# Design review: a nanobody against a Bacillales VWA-like protein

The target was a VWA-like domain-containing protein from Bacillales, possibly a single domain of it. The binding site spanned helices, strands and loops, mixing charged side chains with hydrophobic patches.

Target sequence: MRWQRALLALLKERKDQSIALAIDTSNRPSRPVLIQNIIKLFEKLRPDTLLVQADFKIRDVSPVGIATLKYFKHGKSSYTEVLEWAAAQKIDTLFYITDVTGYFYEELEVNYEVFWLVPDDYMPRVPFGKLIRVA

Starting nanobody: QVQLQESGGGLVQAGGSLRLSCAASERISSFTSMGWYRQAPGKEREFVATIYSRGNTVYADSVKGRFTISRDNAKNTVYLQMNSLKPEDTAVYYCAAYLYRDDEYYTYWGQGTQVTVSS

In silico complex, binder last:
């Protein structure tokens, strides 16, 4: 699939970087198998990836191969805590699985790479970073 | 095959310090990252700290400010300095190394070293 080749290339280009993969768990995913396949790809290609589960706050930070996904149903999401966490941890590149309907804090400065992994067929606008459609 | 050997574990009183070492059989400068994980009885293995080849570090919130990961490339060794130890830090501590080679990523684990923090 084209998104798999894109992620492979991005991860190979960043083989010396710290990588985190965030997932928006505010709602159950409409495509849970797709989400699992994305996670398995990171596990295979970068097993040192930190998986961050968050709705409006961080719920878990675990290695990508260890974590069990726990979804909520409330739909309230904010990217602020994950983005601040990544800055504080000096993460070089953050991948974020989300439909990009969560809250963006206007004054947040993001001085590292962000790739938004959108598991749907539409192309939302993002205020920073680069969008990859993974559907 | 990469081999990792942890050492430096033991029994320490709460508030005390320990330094764990992880010696690698290959040059650690070749690894994408090295890290420390821990597992207490009846719990899942949890992330503690990682150091990447560029020198940047990432810590679990539960240890930030108390633990410091570092490395000595000449000795092929990664360290975990653990200060202000708490009974909740009691666990087997594992070293892990991640290597990118021949278009593949490999993960290697040590055998673990026990840390016991008494109150």
């Amino acid at each position: 699939m084209r998104w798999q080749r894109a992620l492979l290339a991005l991860l190979k280009e960043r083989k010396d970087q710290s990588i985190a993969l965030a997932i928006d768990t505010s709602n159950r995913p409409s495509r849970p198998v797709l989400i699992q396949n994305i996670i398995k790809l990171f596990e295979k290609l970068r097993p040192d990836t930190l998986l961050v589960q968050a709705d409006f706050k961080i719920r878990d930070v675990s290695p990508v191969g260890i974590a069990t996904l726990k979804y909520f149903k409330h739909g309230k999401s904010s990217y602020t805590e994950v983005l601040e966490w990544a800055a504080a941890q000096k993460i070089d590149t953050l991948f974020y699985i989300t439909d990009v309907t969560g809250y963006f804090y206007e004054e947040l400065e993001v001085n590292y790479e962000v790739f938004w992994l959108v598991p749907d067929d539409y192309m939302p606008r993002v205020p920073f970073g680069k969008l990859i459609r993974v559907a | 095959q990469v081999q990792l050997q942890e050492s430096g574990g033991g029994l320490v009183q709460a508030g005390g310090s320990l330094r764990l070492s992880c010696a690698a059989s290959e040059r650690i400068s070749s690894f994408t990252s090295m890290g420390w994980y821990r597992q207490a009885p009846g719990k899942e293995r949890e992330f503690v700290a990682t150091i990447y080849s560029r020198g940047n570090t990432v810590y679990a919130d539960s240890v930030k400010g108390r633990f410091t990961i570092s490395r000595d490339n000449a000795k092929n060794t990664v360290y975990l300095q653990m200060n202000s130890l708490k009974p909740e830090d009691t666990a087997v501590y594992y070293c892990a190394a991640y290597l990118y080679r021949d278009d593949e990523y490999y993960t290697y684990w040590g055998q673990g070293t026990q840390v016991t923090v008494s109150s």

Every structure and binding effect described here was computed rather than measured. Numbering is sequential along each chain and follows no antibody scheme. Residues belong to the binder unless marked as the target's.

In the starting model, CDR1 met target Lys15 and Asp48, and CDR2 reached target Ser18, Leu50 and the stretch from Gln89 to Asp92. CDR3 covered target Lys12, Lys15 and Leu45 through Asp48, while framework residues Tyr37 and Phe47 rested on target Pro63.

## Ser33→Asn

Ser33 in CDR1 hydrogen-bonded to target Asp48. The Asn mutant was predicted to bind less avidly than the starting design, which remained the incumbent.

Asn33 touched the aspartate without bonding to it, and Thr32 lost its hydrogen bond to the target Lys15 backbone. The longer amide probably fitted this spot less well than a small hydroxyl.

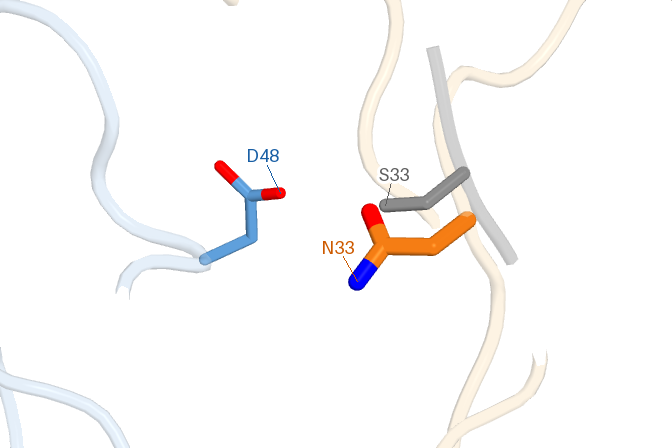
Ser33→Asn beside target Asp48, with the old side chain gray, the new one orange and the target residue blue. The close-ups each come from a single predicted structure, whose polar contacts are dashed; the discussion ignores those that don't recur across predictions.

## Ser53→Lys

Ser53 in CDR2 only grazed target Asp16. The swap to Lys boosted predicted binding and was carried forward.

Lys53 lay against the aspartate and formed a salt bridge with it. A long, positive side chain apparently reached a charge that serine had left unused.

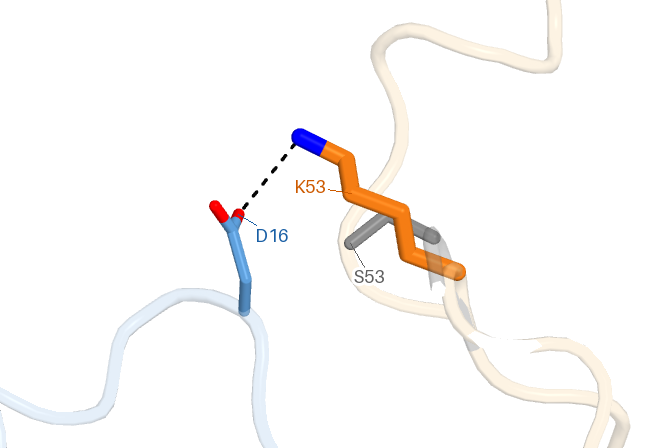
Ser53→Lys beside target Asp16.

## Arg54→Glu and Tyr98→Phe

Arg54 in CDR2 formed a salt bridge with target Asp92, and Tyr98 in CDR3 lay on target Pro47 and Asp48. Introduced into the incumbent, the swaps produced a loss in computed binding and were dropped.

Phe98 kept the same partners, whereas Glu54 put a negative charge near target Asp92. Repulsion was a plausible cause, though this mutant could not separate the swaps.

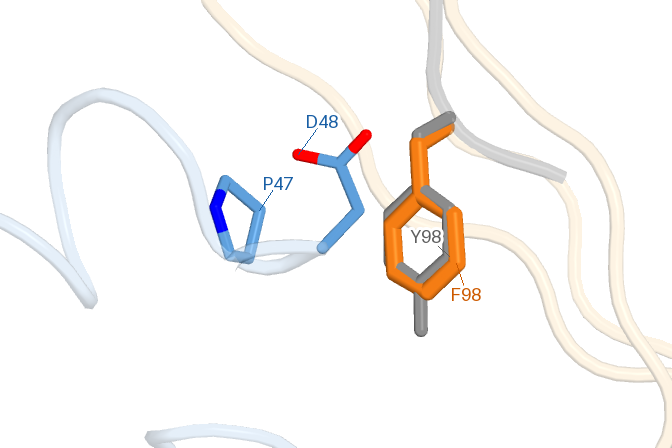
Tyr98→Phe with target Pro47 and Asp48.

## Val58→Asn and Glu104→Asp

Val58 in CDR2 sat against target Leu50 and Gln89, while Glu104 in CDR3 had no lasting contact. The mutant was expected to bind far less avidly than the incumbent and was set aside.

Asn58 kept only target Leu50, and Asp104 still found no partner. Thr32 lost its hydrogen bond, and Lys53 its packing against target Asp16. Placing a polar amide against leucine may have been costly, but neither swap was tested alone.

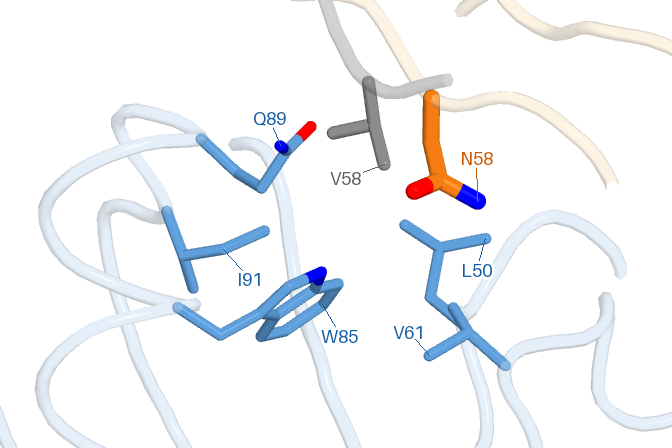
Val58→Asn among target Leu50, Trp85 and Gln89.

## Tyr100→Leu

Tyr100 in CDR3 rested on target Lys15. The swap to Leu reduced modelled binding, so tyrosine stayed.

Leu100 still touched the lysine, but Thr32 moved its hydrogen bond to target Asp48, and Lys53 no longer lay against target Asp16. An aromatic face may have suited lysine's long, positively tipped chain better than a branched aliphatic group did.

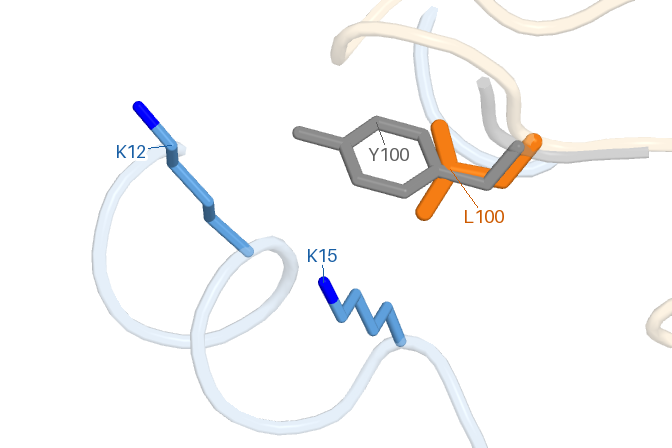
Tyr100→Leu near target Lys12 and Lys15.

## Thr57→Val

Thr57 in CDR2 made only glancing contact with target Gln89. Valine produced no net change in predicted binding, and the incumbent was retained.

Val57 was equally peripheral, which probably explained why exchanging a hydroxyl for a methyl mattered so little.

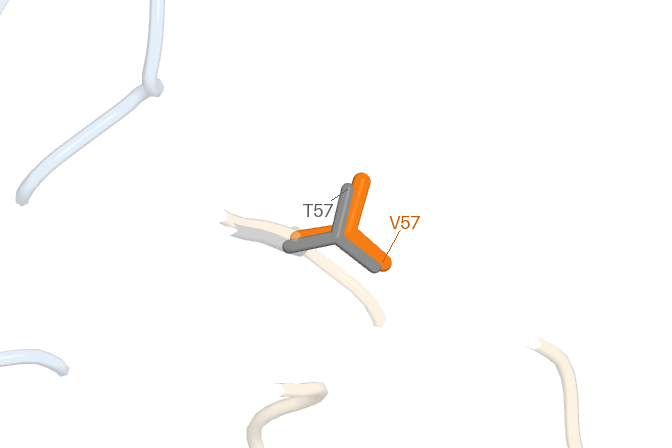
Thr57→Val, with no target residue near enough to be drawn.

## Arg54→Glu

This time Arg54, the salt-bridge partner of target Asp92, was changed alone. The mutant was predicted to bind less avidly than the incumbent and was not kept.

Glu54 again sat near the aspartate, presumably turning attraction into repulsion. The charge reversal was therefore enough to cause a loss without Tyr98→Phe.

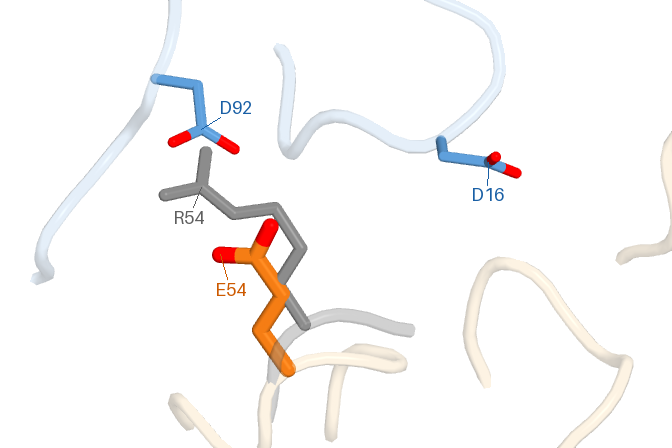
Arg54→Glu with target Asp16 and Asp92.

## Asn56→Asp and Tyr105→Phe

Asn56 in CDR2 hydrogen-bonded to target Ser18 and the target Lys90 backbone. Tyr105 in CDR3 lay across target Leu45, Arg46 and Pro47 and, in the incumbent, hydrogen-bonded to target Arg46 and Asp48. Together the swaps sharply reduced predicted binding and were discarded.

The mutant could not be placed reliably on the target, leaving no contacts to interpret. Each swap removed a side-chain hydrogen-bond donor, and either or both could have mattered.

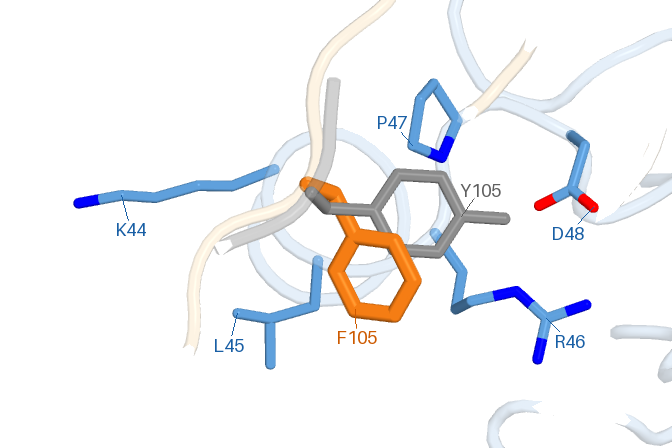
Tyr105→Phe beside the target stretch from Lys44 to Asp48.

## Tyr52→Asn

Tyr52 in CDR2 leaned on target Ser18. Introduced into the incumbent, Asn produced a loss in modelled binding and was dropped.

Asn52 scarcely reached the serine. Among other shifts, Phe47 traded target Leu50 for target Ile66, and Lys53 lost its packing against target Asp16. The ring had probably filled space that a small amide could not.

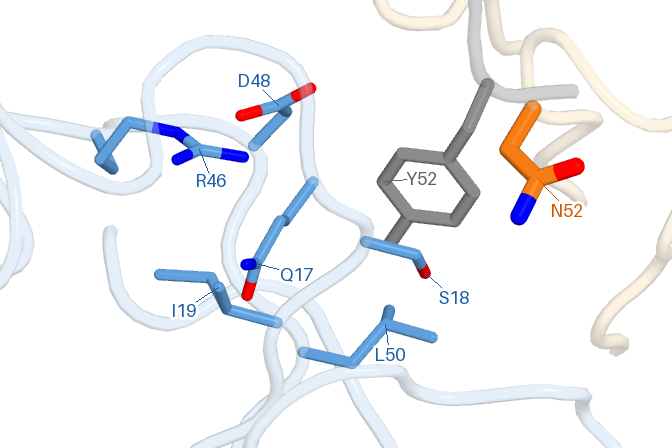
Tyr52→Asn among target Ser18, Asp48 and Leu50.

## Asn56→Gly

This swap removed the side chain of Asn56, which linked target Ser18 and the target Lys90 backbone. The mutant was expected to bind far less avidly than the incumbent, so asparagine stayed.

Gly56 held no persistent contact, and Lys53 again lost its packing. The missing hydrogen bonds were the likeliest cause, perhaps compounded by a more flexible loop.

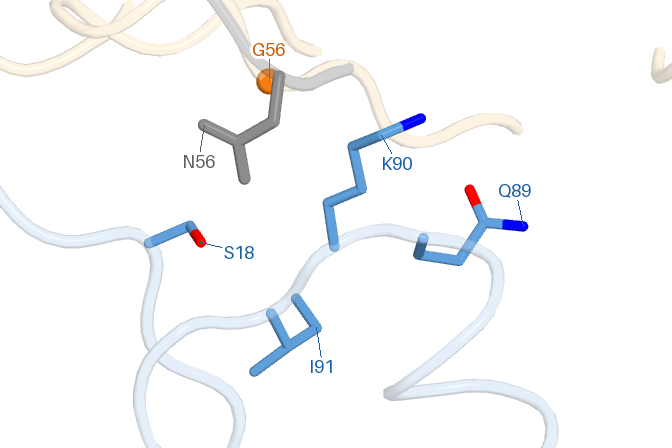
Asn56→Gly with target Ser18, Gln89, Lys90 and Ile91.

## Ser33→Glu and Tyr105→His

Ser33 and Tyr105 each hydrogen-bonded to target Asp48, and the tyrosine also engaged target Leu45 through Pro47. The swaps greatly reduced computed binding and were not kept.

No trustworthy arrangement of the complex emerged. Glu33 might have been repelled by target Asp48, but its effect could not be separated from that of His105.

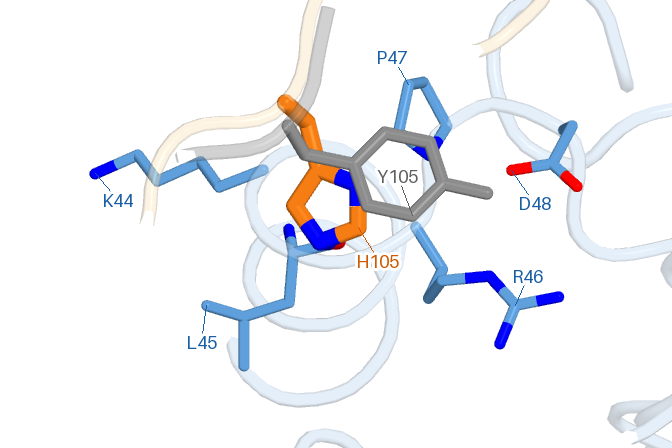
Tyr105→His beside target Leu45, Arg46, Pro47 and Asp48.

## Tyr52→Phe

This swap took only the hydroxyl from Tyr52, which rested on target Ser18. It produced a gain in predicted binding and joined Lys53 in the incumbent.

Phe52 kept the serine contact and added target Leu50, which Phe47 gave up. Asn56 settled against target Lys90, and Thr32 switched its hydrogen bond to target Asp48. Given the earlier Asn result, the position seemed to favor a bulky ring, with the less polar one sitting better beside leucine.

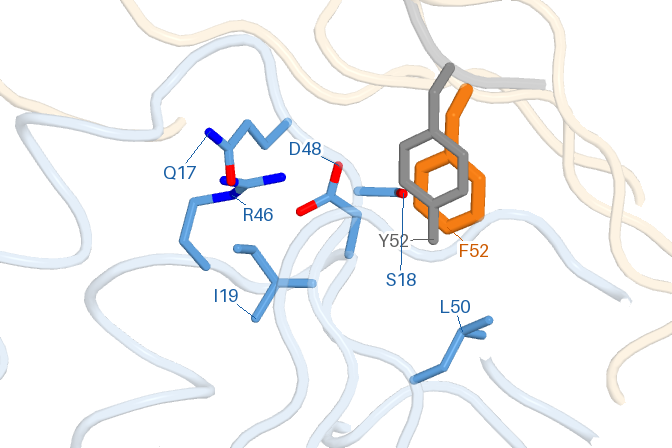
Tyr52→Phe among target Ser18, Asp48 and Leu50.

## Phe52→Tyr and Asn56→Trp

Phe52 touched target Ser18 and Leu50, while Asn56 now hydrogen-bonded to target Ser18 and the backbone of target Gln89 and Lys90. The mutant was predicted to bind far less avidly than the incumbent and was rejected.

Tyr52 kept the leucine contact and bonded to the target Asp48 backbone, but Trp56 merely leaned on target Ser18. Lys53 lost its salt bridge. The bulky indole may have displaced CDR2, although the mutant also undid a favorable swap.

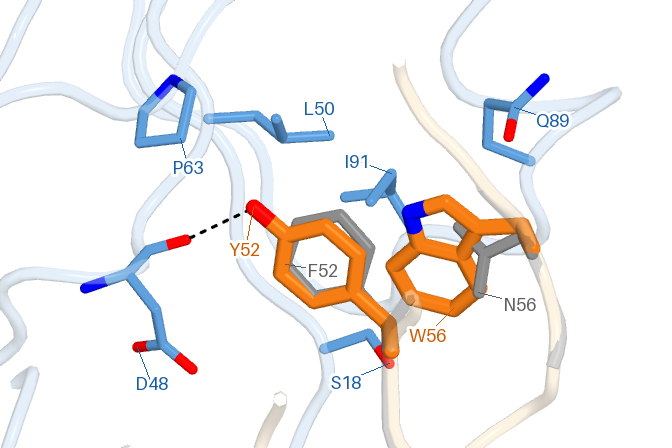
Phe52→Tyr and Asn56→Trp, with the old binder laid onto the new pose, near target Ser18, Asp48, Leu50 and Gln89.

## Val58→Ile and Tyr98→Phe

Val58 contacted target Leu50 and Gln89, and Tyr98 contacted target Pro47 and Asp48. The swaps greatly reduced modelled binding, and the incumbent stood.

The new side chains kept the same partners, although Thr32 lost its hydrogen bond to target Asp48 and Ser33 its packing there. The contacts did not explain so large a loss, and neither swap was isolated.

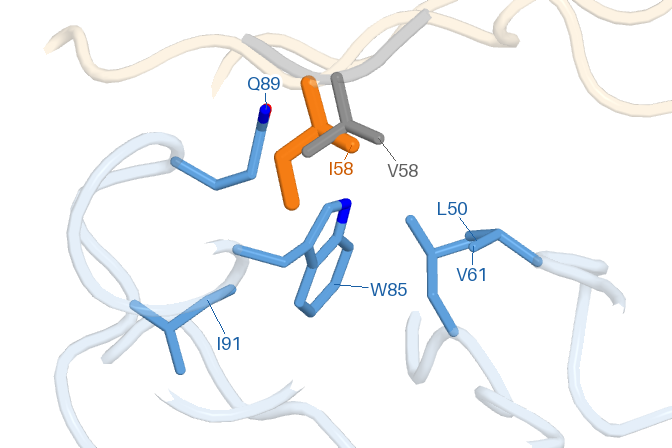
Val58→Ile among target Leu50, Trp85 and Gln89.

## Thr32→Arg and Tyr105→Gln

Thr32 in CDR1 hydrogen-bonded to target Asp48. Tyr105 covered target Leu45 through Pro47 and bonded to target Arg46 and the target Lys15 backbone. Introduced into the incumbent, the swaps produced a gain in computed binding and were kept.

Arg32 formed a salt bridge with target Asp48, bonded to the target Lys15 backbone and lay against target Asp16 and Arg46, despite the latter's like charge. Gln105 retained target Leu45 and Pro47. Val58 gained target Trp85, while Asp103 lost its salt bridge to target Lys12. Arginine may have exploited room left by the tyrosine, but the credit belonged to the pair.

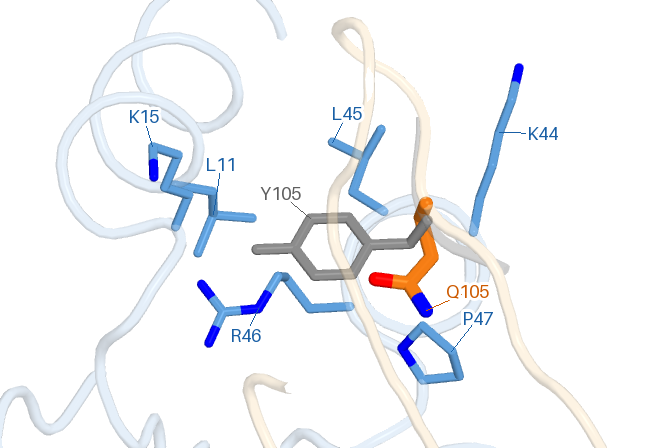
Tyr105→Gln near target Lys15, Leu45, Arg46 and Pro47.

## Ser53→Lys, Tyr52→Phe, Thr32→Arg and Tyr105→Gln combined

The best design carried these four swaps. It was predicted to bind far better than the starting nanobody, through a confidently modelled interface.

Final sequence: QVQLQESGGGLVQAGGSLRLSCAASERISSFRSMGWYRQAPGKEREFVATIFKRGNTVYADSVKGRFTISRDNAKNTVYLQMNSLKPEDTAVYYCAAYLYRDDEQYTYWGQGTQVTVSS

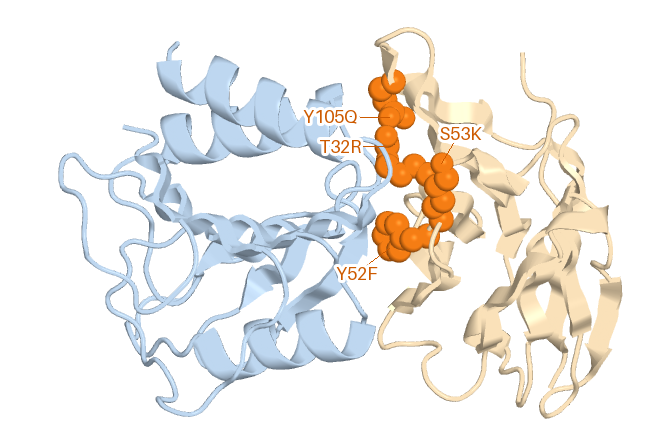
The whole final complex, with the target pale blue, the binder pale orange and the side chains that differ from the start as orange spheres.

## What this target wants from a binder

The predictions favored positive side chains facing the target's aspartates: Lys53 at target Asp16, Arg54 at target Asp92 and, in company with Gln105, Arg32 at target Asp48. They also favored compact hydrogen-bonding residues, namely Ser33 at target Asp48 and especially Asn56 between target Ser18 and the target backbone at Gln89 and Lys90.

For packing, the preferred design placed Phe52 and Val58 on target Leu50, Tyr98 on target Pro47 and Tyr100 on target Lys15. The framework aromatics Tyr37 and Phe47, never varied, covered target Pro63.

The predictions argued against an acid at binder position 54, glycine at 56, asparagine at 33 or 52, and leucine at 100. Glu33, Asp56, Trp56, Asn58, Ile58, Phe98, Asp104, Phe105 and His105 appeared only in losing pairs, so they warrant caution, though their individual costs remained unknown.